# Designing a minibinder for an SMI1 / KNR4 family protein

A tryptophan ends the target's chain, offering a broad aromatic surface beside several acidic side chains. The target is an SMI1 / KNR4 family (SUKH-1) protein from Duganella sp. CF458, and the binder has 91 residues. All structures and outcomes here are computed, and none has been measured.

Target: MADFGDLEQALGYLLPESFKQHYIRYNGGAPSDTQVPGDDAWEPTEVAMFYSIKHPLPGQDSTSEMLNHFQAMRAKRVIPDFFLPFAWDPGGNFFGLDLRDEGVAYYATDVFDPALSQAENYKKAQRHVARSFEHFLEILEPNPDASW

Starting binder: GIAKRVAREAGLGDEYEKVAEILINNKPPSKDDTYGDDLLKKALSQPKRESRRKGSRYLYRIFRAKFRRSGSEKWKIVAEFLKSLVEYFEQ

Backbone model:
Amino acid sequence: MADFGDLEQALGYLLPESFKQHYIRYNGGAPSDTQVPGDDAWEPTEVAMFYSIKHPLPGQDSTSEMLNHFQAMRAKRVIPDFFLPFAWDPGGNFFGLDLRDEGVAYYATDVFDPALSQAENYKKAQRHVARSFEHFLEILEPNPDASW
Amino acid sequence: GIAKRVAREAGLGDEYEKVAEILINNKPPSKDDTYGDDLLKKALSQPKRESRRKGSRYLYRIFRAKFRRSGSEKWKIVAEFLKSLVEYFEQ
Repeated sequence: MADFGDLEQALGYLLPESFKQHYIRYNGGAPSDTQVPGDDAWEPTEVAMFYSIKHPLPGQDSTSEMLNHFQAMRAKRVIPDFFLPFAWDPGGNFFGLDLRDEGVAYYATDVFDPALSQAENYKKAQRHVARSFEHFLEILEPNPDASW
Repeated sequence: GIAKRVAREAGLGDEYEKVAEILINNKPPSKDDTYGDDLLKKALSQPKRESRRKGSRYLYRIFRAKFRRSGSEKWKIVAEFLKSLVEYFEQ
């Protein structure tokens, strides 16, 4: 069902194998454990939804598809070309792969300033979250307030 | 609609209108201009009071974080409104 070829071609990067294996099994949607732990500098945040590959998520339009979302954010110059958003938080900010090193970052686009360069916006508003997609999935915790 | 009526029943009708305008006018780049407003409407339109409380508290934490991250007063206004709703639904 998941087809990574178009995505990898558009990115100019191969996707990590663990990322592809996850998407073969679970093509987007809401995780059961959603909380991303905080630290001294950052409050905890939450995964609302993982972007899907090829097929829109139920109740969402085609921008819930990972490639379409990536292309839309590139066209608006919101994300650098190495940052693949794979999930959003409830506030509309991104979790994404840094395709250069396969790490996961949180990018808080709610402080985006169109007067700054794309690199400056990303530098000021990104937080390193996990060393890989697989590690990111391991750190997710239960969030008793997520269901309502 | 239902969300506006629920806010008015809580004594927060004027605050609801201000918050709805803030959410519509301050969209995240990844979402359309109604995203935050749609989330608020969904939380307040839940049939169970406990679900409305949980949704309001969930959104409160999100917008409190936006305020702390940005320093922007609009997000404080949104967060305080949601905190007031949580308190109302706990009664």

Each step mutates the best design so far and is compared with it.

## The binder's loop and the target's tail

Step 1. What does Ser30→Gly/Gly55→Ala/Tyr88→Phe do?

Prediction: The calculation favors it, and these mutations carry forward. Loop residue Ser30 hydrogen-bonded to the target's Gly92 backbone and rested on Phe94, whereas glycine only grazes His69 and Met73. In helix 4, Ala55 adds a methyl group against target Trp148. Binder position 88 has no lasting contact either way. This step alone cannot divide the credit.

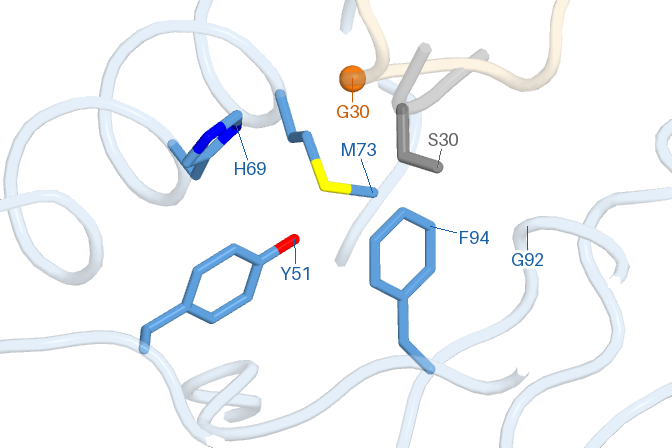
Ser30→Gly near target His69, Met73, Gly92 and Phe94, with the old side chain gray, the new one orange and target residues blue. These views use one predicted model apiece and draw its polar contacts as dashes; only those that persist from model to model count as bonds in the text.

Step 2. How does Pro29→Lys/Leu39→Ile/Arg57→Lys fare?

Prediction: It is strongly disfavored, and no reliable bound arrangement emerges. Pro29 lay against target Val78 and Thr109, Leu39 touched Pro90, and Arg57 paired with Asp145. Losing proline's rigidity may matter, but any of the mutations could be responsible.

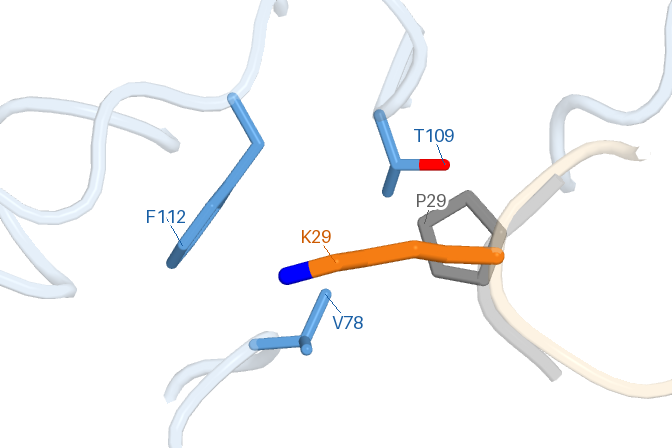
Pro29→Lys with target Val78, Thr109 and Phe112.

Step 3. What happens with Gly30→Ser alone?

Prediction: The calculation disfavors the reversal. Serine regains its hydrogen bond to target Gly92 and contacts His69, Met73 and Phe94. However, binder Leu39 leaves target Pro90, and binder Lys54 loses its bond to the Pro144 backbone. Glycine may let the loop settle in a way that suits the wider interface.

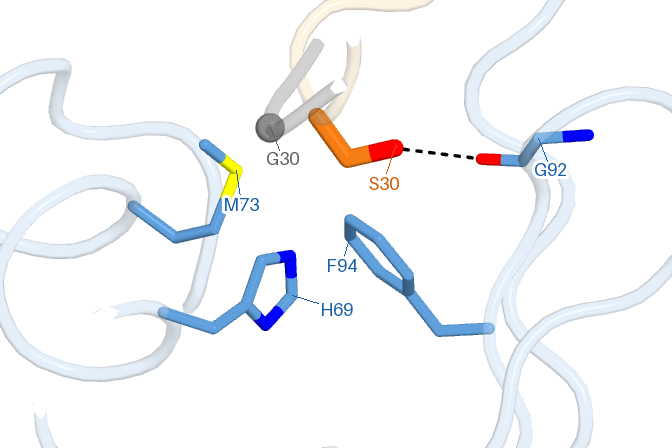
Gly30→Ser with target His69, Met73, Gly92 and Phe94.

Step 4. What is the effect of Ala55→Arg?

Prediction: This mutation is disfavored. Alanine sat against target Trp148, while arginine merely brushes it, Asp145 and Ser147. Binder Gln46 also loses Trp148, suggesting that the long side chain disturbs the fit around the ring.

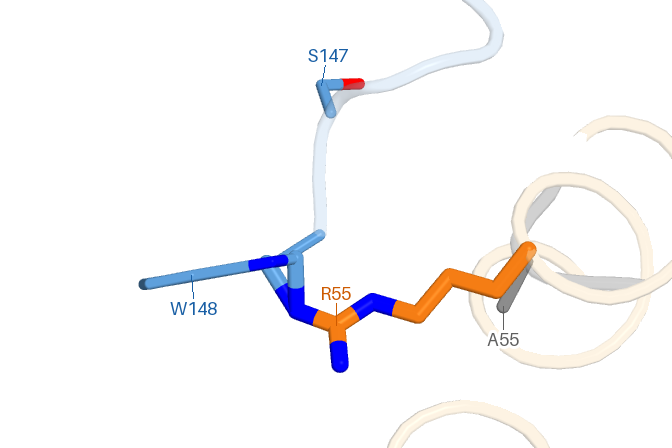
Ala55→Arg with target Ser147 and Trp148.

Step 5. How does Pro28→Thr/Gln46→Met/Tyr58→Arg compare?

Prediction: The calculation disfavors the combination. Binder position 28 shifts from target Gly92 to Thr109, and Met46 keeps the Trp148 contact. In helix 4, Arg58 forms a salt bridge with target Glu46 but gives up tyrosine's contacts with Pro90 and Ala146. Charge pairing may be a poor substitute for a ring here, though it is not tested alone.

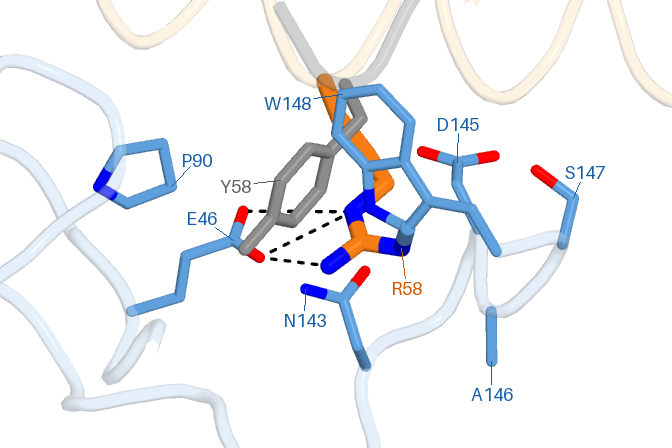
Tyr58→Arg with target Glu46, Pro90, Asp145, Ala146 and Trp148.

Step 6. What about Ala55→Val?

Prediction: Valine is disfavored by the calculation. It loses alanine's contact with target Trp148 and scarcely reaches Asp145, while binder Tyr35 and Leu39 come away from target Pro90. Together with step 4, this suggests room for only a small side chain.

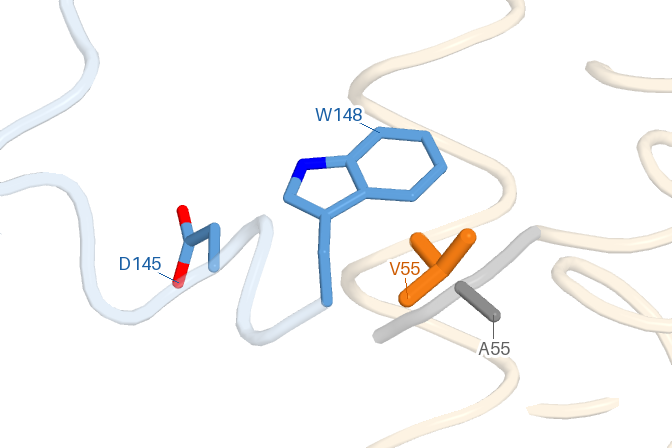
Ala55→Val with target Asp145 and Trp148.

## Helices 3 and 4 and the target's acidic surface

Step 7. What follows from Arg69→Asp?

Prediction: The calculation strongly disfavors it. Arg69, in helix 4, formed a salt bridge with target Asp110 and lay against Trp42 and Ala108. Aspartate retains only Trp42, and its negative charge probably suits this acidic neighborhood poorly.

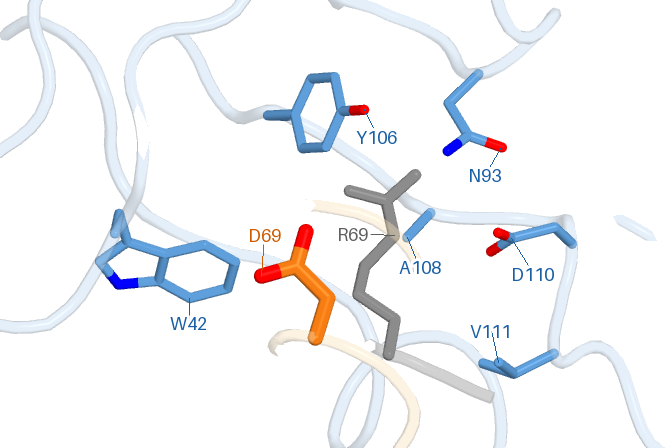
Arg69→Asp with target Trp42, Ala108 and Asp110.

Step 8. How is Gly30→Ser/Lys31→Pro/Lys54→Glu judged?

Prediction: It is heavily disfavored, with no dependable placement on the target. Gly30 and Lys31 made only glancing contacts, but Lys54 hydrogen-bonded to the backbone of target Pro144 and Ser147. Glutamate cannot donate those bonds, and proline restricts the loop. Either could add to the cost of serine seen earlier.

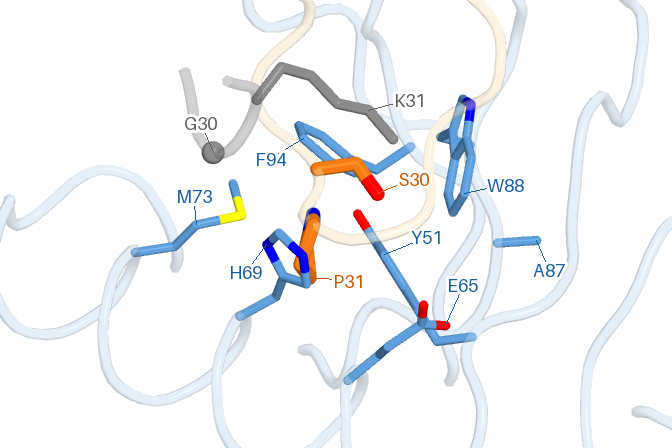
Lys31→Pro and Gly30→Ser, laid onto the earlier design's pose, with target Tyr51, His69, Met73 and Trp88.

Step 9. What does Asp38→Asn do?

Prediction: The calculation strongly favors it, making this the best design so far. Neither side chain at this helix 3 position steadily touches the target, so contacts do not explain the gain. Removing a negative charge may help against an acidic partner.

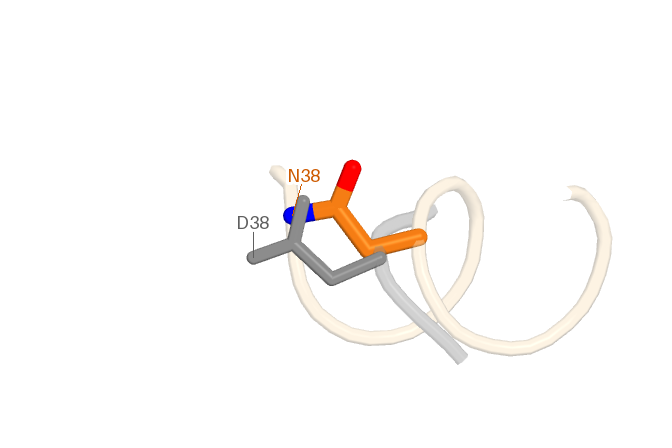
Asp38→Asn, with no target residue near enough to draw.

Step 10. Where does Pro28→Met/Tyr35→His/Tyr58→Arg lead?

Prediction: This set is strongly disfavored. Binder position 28 moves from target Gly92 to Gly91. His35 keeps tyrosine's hydrogen bond to the target's Pro90 backbone, but loses the packing on that proline and the bond to Trp88. Arg58 again pairs with target Glu46 and leaves Pro90. Uncovering that proline is a plausible shared cost.

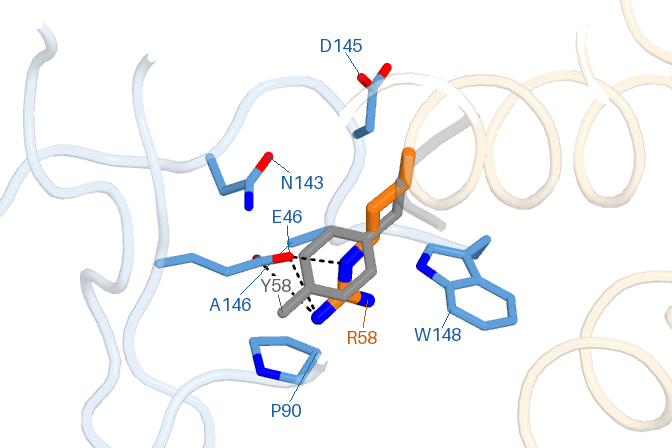
Tyr58→Arg with target Glu46, Pro90, Ala146 and Trp148.

Step 11. What comes of Ala55→Asp/Arg64→Gln/Arg69→Leu?

Prediction: The calculation disfavors it sharply and finds no convincing complex. The arginines formed salt bridges with target Glu43 and Asp110, which neutral replacements cannot make. Aspartate also puts a charge where alanine met target Trp148. Their separate effects are unknown.

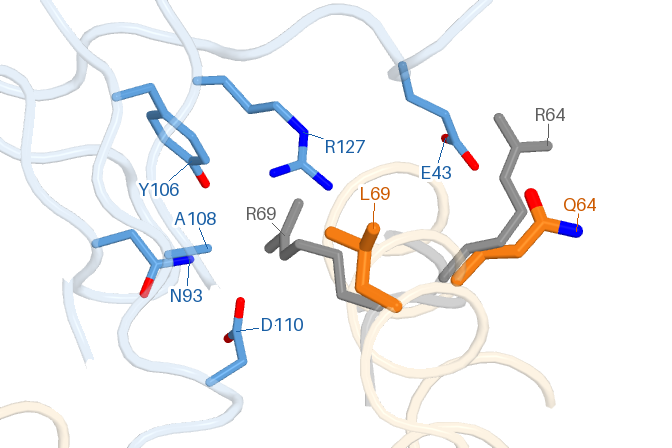
Arg69→Leu and Arg64→Gln, laid onto the earlier design's pose, with target Glu43, Ala108 and Asp110.

## Helix 5 and the face around the target's Pro90

Step 12. How does Trp75→Phe fare?

Prediction: It is strongly disfavored. Neither residue at this helix 5 position has a lasting target contact, yet binder Tyr58 loses target Asp145 and binder Ile62 loses Glu46. The effect may be indirect, through the binder's own packing.

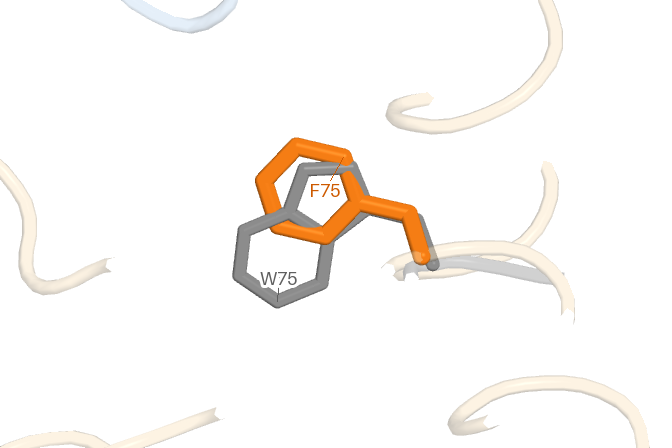
Trp75→Phe, with no target residue within drawing range.

Step 13. What is the result of Lys66→His?

Prediction: The calculation weighs heavily against histidine. From helix 4, lysine reached both the target's Gly91 backbone and Asp110. Histidine hydrogen-bonds to Asp110 but loses the salt bridge and Gly91. Being shorter and mostly neutral, it probably cannot do both jobs.

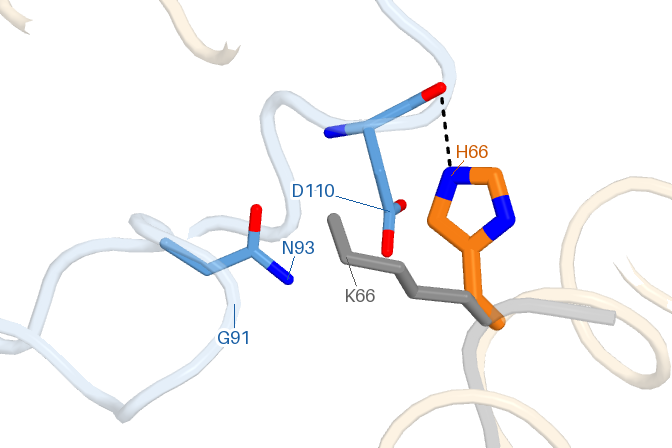
Lys66→His with target Gly91, Asn93 and Asp110.

Step 14. What happens with Tyr35→Phe/Lys42→Arg/Ala43→Ile?

Prediction: These helix 3 mutations are strongly disfavored together. Without the hydroxyl, Phe35 loses the hydrogen bonds to target Trp88 and Pro90 and rests on Gly92. Arg42 still touches target Trp148, but binder positions 43, 55 and 58 all lose it. Both the missing hydroxyl and isoleucine's bulk may contribute.

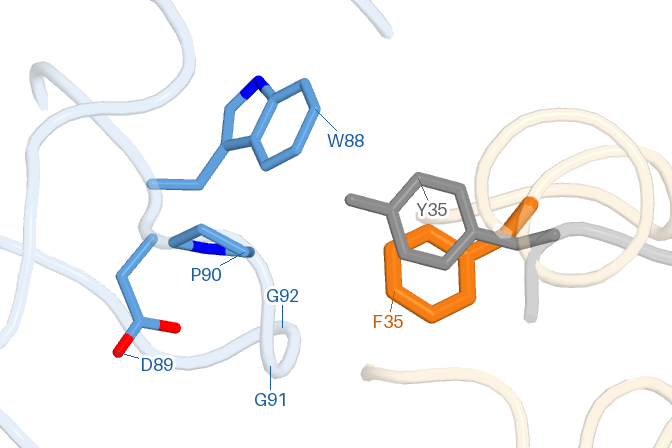
Tyr35→Phe with target Trp88, Pro90 and Gly92.

Step 15. How does Asp37→Leu/Tyr58→Phe/Trp75→Phe compare?

Prediction: The calculation favors it, and all are kept. Phe58 loses target Asp145 but preserves the ring's contacts with Glu46, Pro90, Ala146 and Trp148. Binder Leu59 now touches Trp148, and Lys42 hydrogen-bonds to that tryptophan's backbone. Binder positions 37 and 75 stay off the interface, though Leu37 removes another negative charge. Phe75 was disfavored alone, so its companions apparently offset or change its effect.

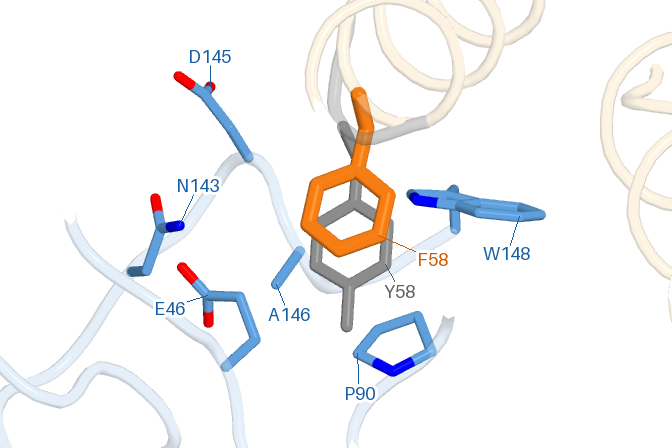
Tyr58→Phe with target Glu46, Pro90, Ala146 and Trp148.

Step 16. What does Leu39→Ile/Ala43→Glu/Arg61→Ile do?

Prediction: It is strongly disfavored by the calculation. Ile39 meets target Pro90 more fully, and Ile61 lies against Glu43, Pro44 and Trp148, where arginine made little contact. But binder Glu43 loses alanine's hold on Trp148, and binder Lys42 and Lys54 lose their hydrogen bonds to the target's tail. The added packing may not repay those losses and the more negative charge.

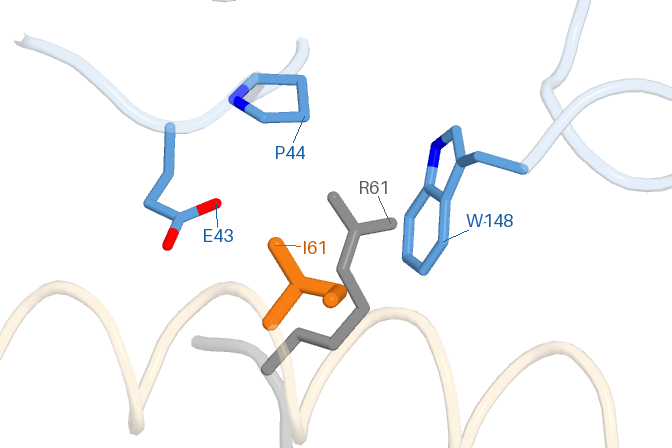
Arg61→Ile with target Glu43, Pro44 and Trp148.

## What the target wants

The overall best design comes from step 15. The calculation strongly favors it over the start and models its interface with confidence. It carries Ser30→Gly/Asp37→Leu/Asp38→Asn/Gly55→Ala/Tyr58→Phe/Trp75→Phe/Tyr88→Phe.

Final binder: GIAKRVAREAGLGDEYEKVAEILINNKPPGKDDTYGLNLLKKALSQPKRESRRKASRFLYRIFRAKFRRSGSEKFKIVAEFLKSLVEFFEQ

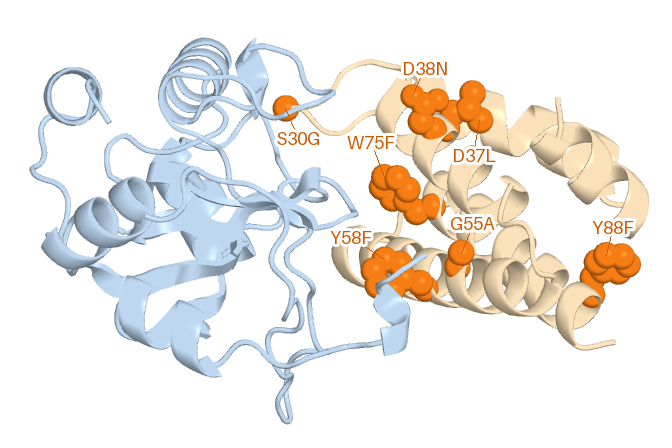
The final complex, with the target pale blue, the binder pale orange and side chains that differ from the start as orange spheres.

The predictions favor a close fit around target Trp148: a small alanine at binder position 55, probably another at 43, and an aromatic ring at 58 that also covers target Pro90. Binder Lys42 and Lys54 donate hydrogen bonds to the backbone of the target's tail.

Around target Trp88 through Gly92, the favored designs keep binder Tyr35 with its hydroxyl, next to a loop of Pro28, Pro29 and Gly30. Of these, only the glycine was tested alone.

For the acidic surface, the predictions favor long, positive side chains. Binder Lys66 and Arg69 pair with target Asp110 and have the clearest support, while Arg64 and Arg68 meet target Glu43. Away from the contacts, neutral asparagine is favored over aspartate at binder position 38.

The predictions argue against bulk at position 55, the loss of these positive charges, and new acidic residues. Extra local contacts are no guarantee of improvement when others are lost across the interface.